Nanobody design against a SUI1 domain-containing protein

The target is a SUI1 domain-containing protein, or possibly one domain of it. Its site combines a helical surface, bearing acidic and hydrophobic side chains, with neighbouring loops. All structures and binding outcomes here are computed, not measured.

Target sequence: MAKKAASFAALGGLVFSTDAGRHCPDCRQPVDACTCKQTVIPAGDGIARVRRESKGRGGKTVTTITGVPLAEDALKDLATTLKKRCGTGGALKDGIIEIQGDHVELLLAELIKHGFKAKKSGG

Starting nanobody: QVQLQESGGGLVQAGGSLRLSCAASGRTFIIAATGWFRKAPGKEREFVAAIKIFSGKTYYADSVKGRFAFSRDNAKNTVYLQMNSLKPEDTAVYYCVASENSRGFYPSEGIYNYWGQGTQVTVSS

The predicted pose of the binder on its target:
């Protein structure tokens, strides 16, 4: 597939979308020149911790997951999949996955299914 | 450390099928993407296919699209490559590969941290 360094298709200016994998999304170098093979996995004991929290004065329940031993891009993929599994919204910030609602047991099961060591925090 | 073990290679007639397996052991929870490369005699090693572990999104080389497909067994930390409609030019040693991240362009060998020892696939005419 192409980014096509080309801005046109050969047939009458038809433009194909760039191949999402032709350039590294982090360093923006062509993949042949990319040096991002090294990854940064957060320090820690490797145990994912799932905690029910109240957010703000409104008392909205969220569930947070900390300590997941994954690089940020993989953590984004996981967070997206977990949000879909819970059917809710959420966020990823500073290595912490936040899912709207109370999903401690479901998220523990999903993390263990993916092969992580996981436990409730504060419980 | 992650170790990758391929299996399922062998001899098959053109038009036939094989299913390759790649079983991961060790610290498998750090794997974010896995895939396959192949090396035929006299040719450079080339990308075959990749999958993002957590999203399930797949990528295939043009030469294998429509003929090769991934599947997974999460309980066994194993991915499979189903290879259908095999051609003599598919003859190669197939290497399972894995990366700790899911960024980057998957045809690039440089993004893969772990490589298996390879399994031979031979497609006779």
């Amino acid at each position: 597939m192409a980014k096509k360094a080309a801005s046109f298709a050969a047939l009458g200016g038809l433009v194909f979308s760039t191949d999402a994998g032709r350039h590294c999304p982090d360093c923006r170098q062509p993949v042949d020149a990319c040096t991002c093979k090294q990854t940064v996995i957060p320090a820690g004991d490797g145990i994912a911790r799932v905690r029910r929290e109240s957010k703000g004065r409104g008392g909205k329940t969220v569930t947070t997951i900390t300590g997941v031993p994954l690089a940020e891009d993989a953590l984004k993929d996981l967070a997206t999949t977990l949000k879909k599994r819970c059917g809710t919204g959420g966020a990823l910030k500073d290595g912490i996955i936040e899912i709207q609602g109370d999903h401690v047991e479901l998220l523990l099961a999903e993390l263990i299914k993916h092969g992580f060591k996981a436990k409730k925090s504060g419980g | 450390q992650v170790q990758l073990q391929e299996s399922g290679g062998g001899l098959v007639q053109a038009g036939g099928s094989l299913r390759l397996s790649c079983a991961a052991s060790g610290r498998t929870f750090i794997i974010a993407a896995t895939g396959w490369f192949r090396k035929a005699p006299g040719k450079e090693r080339e990308f075959v296919a990749a999958i993002k572990i957590f999203s399930g999104k797949t990528y295939y080389a043009d030469s294998v699209k429509g003929r090769f497909a991934f599947s997974r067994d999460n309980a066994k930390n194993t991915v499979y490559l189903q290879m259908n409609s095999l051609k003599p030019e598919d003859t190669a040693v197939y290497y399972c590969v894995a990366s700790e991240n899911s960024r980057g362009f998957y045809p690039s060998e440089g993004i893969y941290n772990y490589w298996g020892q390879g399994t031979q696939v031979t497609v006779s005419s």

Numbering runs sequentially along each chain, not by an antibody scheme. In the starting model, the binder's CDR1 touches target Ile41, Pro69, Ala74 and Phe116, CDR2 lies against the helices, and CDR3 spans target Val31, Thr39, Asp73 and Asp77. Each trial mutates the template, meaning the best design so far, and is compared with it.

With N101R+S102T, both in CDR3, the complex is predicted to be more tightly bound. Binder Asn101 rests against target Thr39, whereas Arg101 forms a salt bridge with Asp73. Ser102 hydrogen-bonds to target Asp73 and Asp77; Thr102 keeps backbone hydrogen bonds with Asp73 and packs against Ala74 and Asp77, while binder Phe54 loses touch with Ala74. A positive charge plausibly suits this acidic patch, though neither mutation is tested alone. The pair becomes the template.

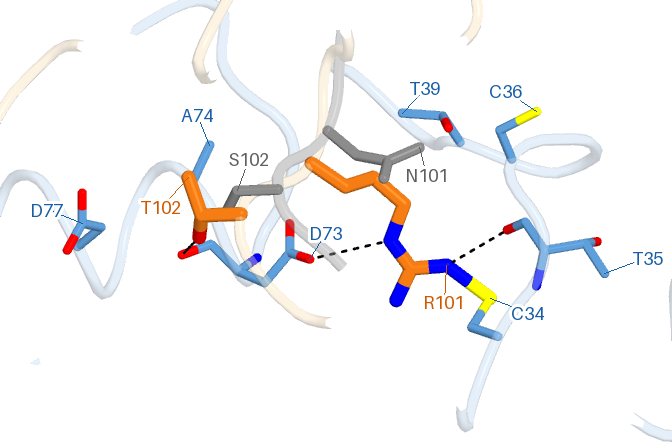
N101R+S102T near target Thr39, Asp73, Ala74 and Asp77, with old side chains gray, new ones orange and target residues blue. Here and below, any dashes link polar atoms that lie close in one sampled model; the description keeps to bonds found in a majority of the models.

With F54V+I111D, the binder is predicted to bind far less tightly, and no reliable pose emerges. In the template, Phe54 of CDR2 sits among target Leu70, Leu78, His114 and Phe116, while Ile111 of CDR3 grazes Cys34 and Cys36. Valine probably underfills that hydrophobic pocket, but the new charge at 111 may contribute. The template stands.

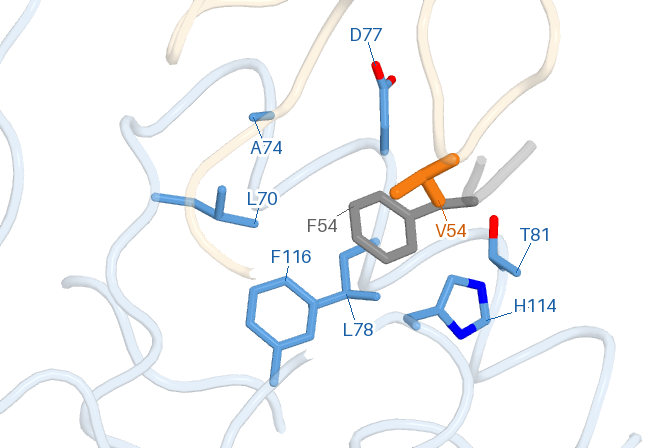
F54V with target Leu70, Leu78, His114 and Phe116.

The likely effect of F29I+E109Q is that binding stays about the same. Phe29 in CDR1 lies against target Pro69 and Phe116; in a shifted pose, Ile29 meets Gly115 and Phe116. CDR3 position 109 has no lasting contact as either residue. Position 29 seems to accept a non-aromatic hydrophobe, but the pair is not kept.

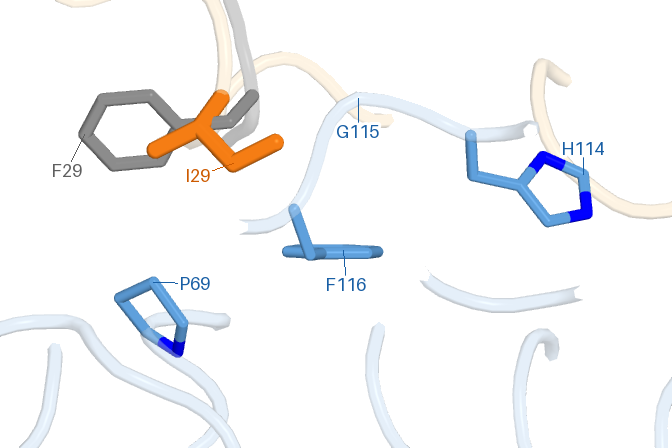
F29I with target Pro69, Gly115 and Phe116.

When you put F54Y+E100N into the binder, predicted affinity falls sharply. The model cannot place the variant with confidence. Tyrosine brings a hydroxyl to the ring that sits by target Leu70 and Leu78, where it may lack room or a partner. Glu100 in CDR3 only brushes target Thr39, Ile41, Ala71 and Ala74, yet its replacement cannot be cleared of blame. Both mutations are dropped.

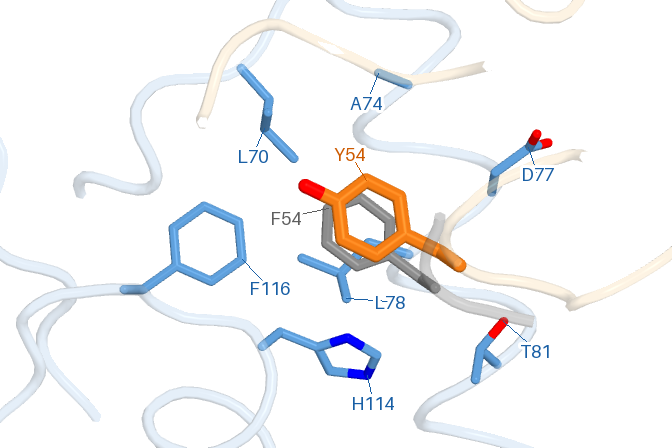
F54Y with target Leu70, Leu78, His114 and Phe116.

Introducing N113I is expected to lower binding. Neither side chain at this CDR3 position holds a steady target contact, so local contacts do not explain the loss. The pose moves and binder Phe105 leaves target Val31, suggesting an indirect effect on the loop. Asn113 stays.

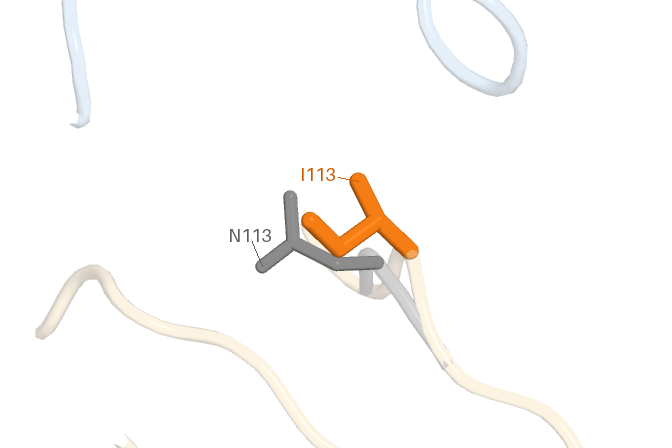
N113I, with the old binder overlaid on the new pose and no target residue near enough to draw.

With F54Q+R103E, the modelled complex seems far more loosely bound, and has no dependable pose. Glutamine puts a polar amide where the ring fills the target's hydrophobic pocket. In CDR3, Arg103 lies against target Asp73 and hydrogen-bonds to it through the backbone, so glutamate would bring like charges together. Either could account for the result, and neither is kept.

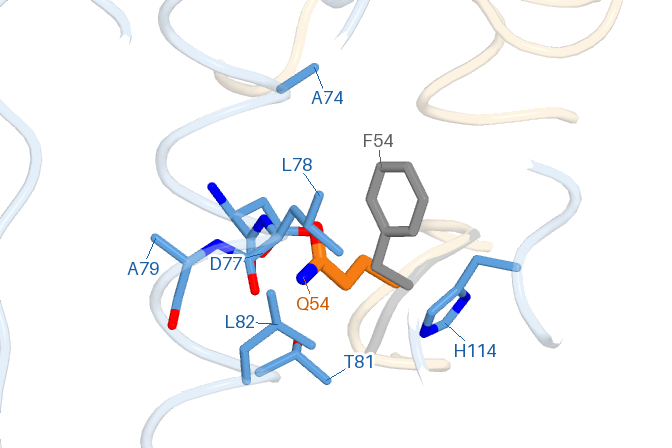
F54Q overlaid on the template's pose, with target Asp77, Leu78, Thr81 and His114.

With F54D+G110V, the binder is predicted to hold the target far less tightly. No convincing complex forms. Aspartate would bury a charge by target Leu70 and Leu78, close to acidic Asp77. Gly110 makes no regular contact, although valine there could restrict the shape of CDR3. The template is unchanged.

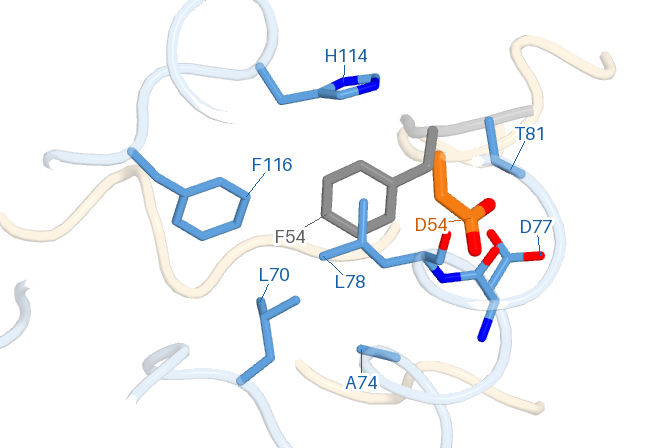
F54D overlaid on the template's pose, with target Leu70, Asp77, Leu78 and Phe116.

The likely effect of E100D+S108A is that binding gets weaker. Asp100 hydrogen-bonds to target Thr39, which Glu100 only skims, and CDR3 position 108 has no steady partner before or after. However, the pose shifts: binder Ile30 leaves target Ile41, and Arg101 loses its salt bridge to Asp73. Those losses may outweigh the new bond. The pair is discarded.

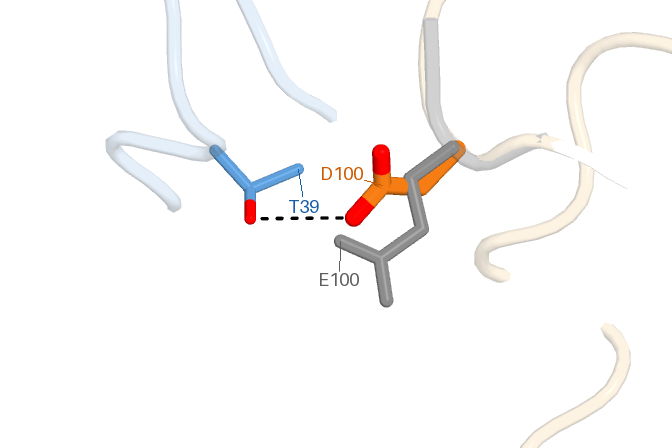
E100D beside target Thr39, with the old binder overlaid on the new pose.

When you put F54L+I111V into the binder, computed affinity falls steeply, leaving no trustworthy pose. Both mutations preserve hydrophobic character. Ile111 has only a marginal contact with target Cys34 and Cys36, so the loss of the well-packed ring at 54 is the likelier cause, though this trial cannot separate them. Neither carries forward.

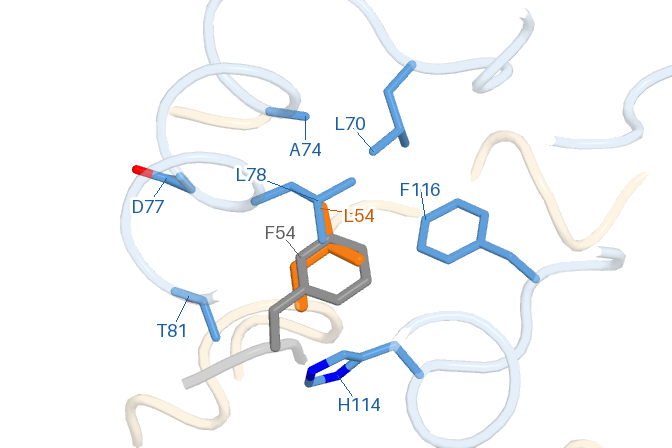
F54L with target Leu70, Leu78, His114 and Phe116.

Introducing F105L is predicted to raise binding. Phe105 in CDR3 rests on target Val31, while Leu105 has no persistent contact. The pose adjusts, and CDR2 gains contacts with target Asp77: Lys52 packs against it, and Ser55 hydrogen-bonds to it through backbone and side chain. Giving up a peripheral contact may let the binder settle better on the helix. This variant becomes the template.

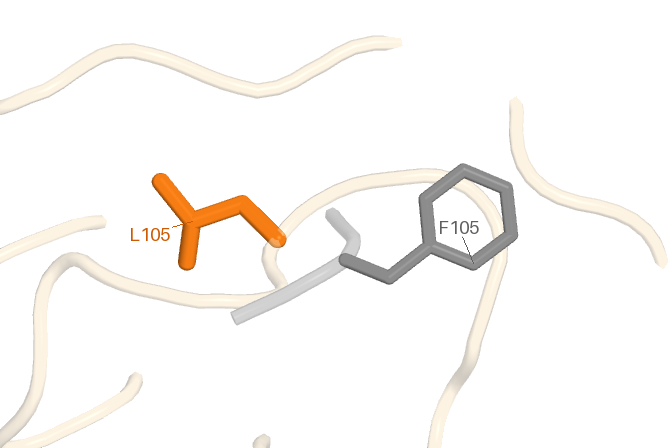
F105L, with the old binder overlaid on the new pose and no target residue near enough to draw.

With F54L alone, the complex is predicted to be much more loosely bound. Phe54 now contacts target Leu70, Asp77, Leu78, His114 and Phe116, and the leucine variant finds no credible pose. This isolates position 54: hydrophobicity is not enough, and the pocket apparently needs the reach or flat face of the ring. Phe54 stays.

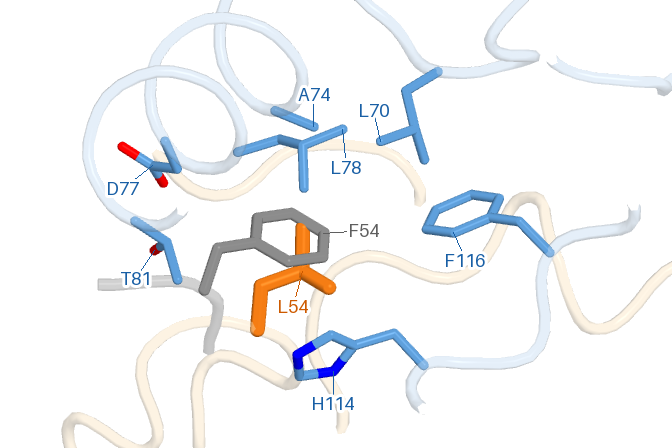
F54L with target Leu70, Asp77, Leu78, His114 and Phe116.

With E100L+T102S, the modelled binder appears to bind more tightly. Glu100 hydrogen-bonds to target Thr39 in this template; Leu100 instead packs against Thr39 and Ile41, a surface suited to a nonpolar side chain. The restored Ser102 keeps the backbone bonds with target Asp73 and trades contact with Ala74 for a hydrogen bond to Asp77. Binder Lys52 and Ser55 lose the Asp77 contacts they had gained. The mutations share the credit, and both enter the template.

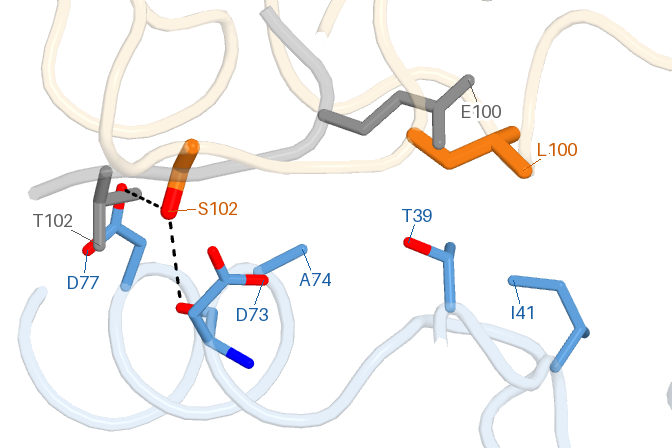
E100L+T102S with target Thr39, Ile41, Asp73, Ala74 and Asp77.

The likely effect of F54W is that binding gets much weaker. No pose is well supported. Tryptophan is aromatic, but its double ring is probably too large for the space between target Leu70, Leu78, His114 and Phe116. Together with the leucine result, this suggests a close shape requirement. The template keeps Phe54.

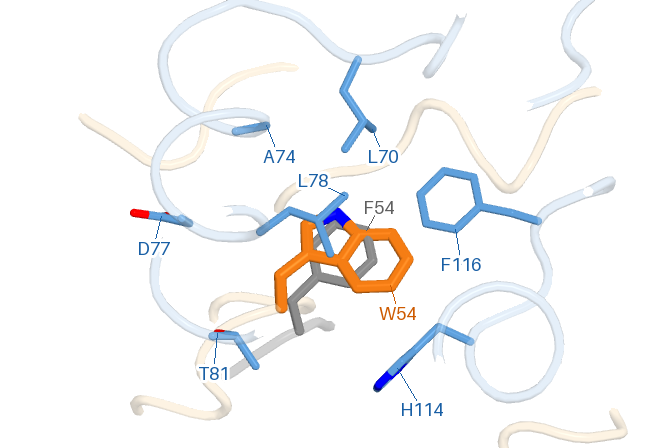
F54W with target Leu70, Leu78, His114 and Phe116.

When you put L100H+E109L into the binder, predicted affinity falls. In a shifted pose, His100 retains leucine's contact with target Ile41 but not with Thr39. Leu109 just reaches target Lys37, where Glu109 has no stable contact. The more polar, rigid histidine may fit less well, although the effects are not separated. The pair is set aside.

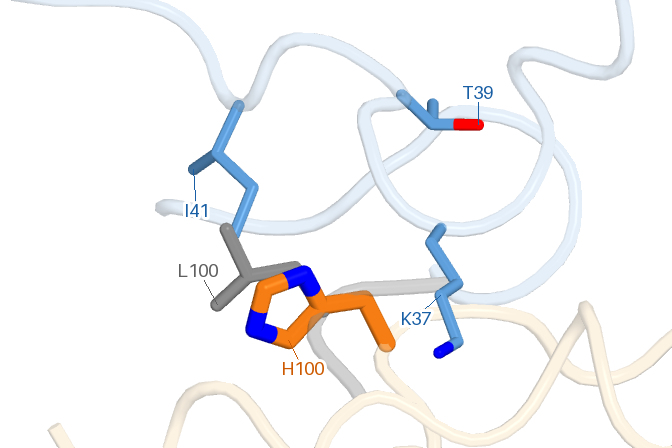
L100H with target Lys37, Thr39 and Ile41.

Introducing S102Y+Y106D is expected to lower binding greatly, with the binder's placement left uncertain. Ser102 fits close against target Asp73 and Asp77, where a tyrosine ring probably has no room. Tyr106, also in CDR3, has no consistent target contact, but aspartate there could disturb the loop. Neither is adopted.

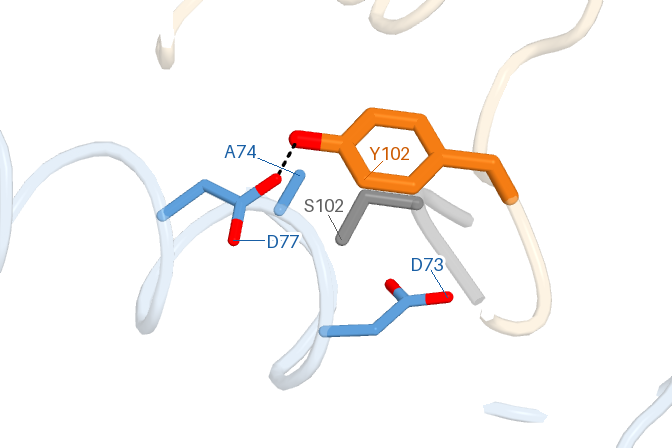
S102Y with target Asp73, Ala74 and Asp77.

With S102D, the modelled complex seems far more loosely bound, and no reliable pose remains. The serine hydroxyl can donate a hydrogen bond to target Asp77. Aspartate ordinarily cannot, and it would place a negative charge beside both Asp73 and Asp77, making repulsion a likely cause. Ser102 stays.

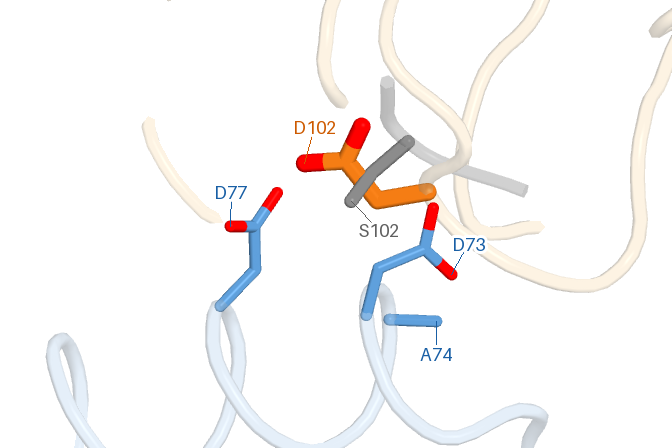
S102D overlaid on the template's pose, with target Asp73, Ala74 and Asp77.

The best design overall carries E100L+N101R+F105L, with position 102 back at its original serine. It is predicted to bind far better than the start, and its interface is modelled with moderate confidence.

Final nanobody: QVQLQESGGGLVQAGGSLRLSCAASGRTFIIAATGWFRKAPGKEREFVAAIKIFSGKTYYADSVKGRFAFSRDNAKNTVYLQMNSLKPEDTAVYYCVASLRSRGLYPSEGIYNYWGQGTQVTVSS

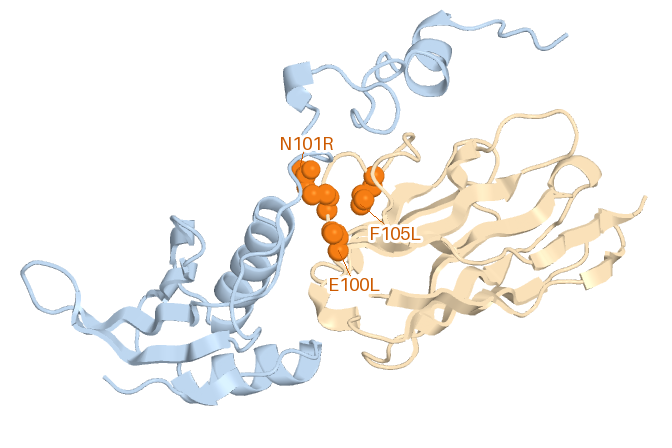
The whole final complex, with the target pale blue, the binder pale orange and side chains that differ from the start as orange spheres.

The predictions favor phenylalanine at binder position 54, in the pocket of target Leu70, Leu78, His114 and Phe116. Leucine and tryptophan each fare far worse there alone, as do valine, tyrosine, glutamine and aspartate in paired mutations. At the target's acidic helix, they favor positive charges and a small hydroxyl residue: in the final model, binder Arg101 and Arg103 form salt bridges with Asp73, Lys52 forms one with Asp77, and Ser102 hydrogen-bonds with both. Avoid an acid at 102, and probably bulk there or an acid at 103.

Around this core, the predictions favor leucine at binder position 100 against target Thr39 and Ile41, a hydrophobe at 29 against target Phe116, and leucine over phenylalanine at 105. Positions without steady contacts still need care, since mutations such as N113I can move the pose and weaken predicted binding.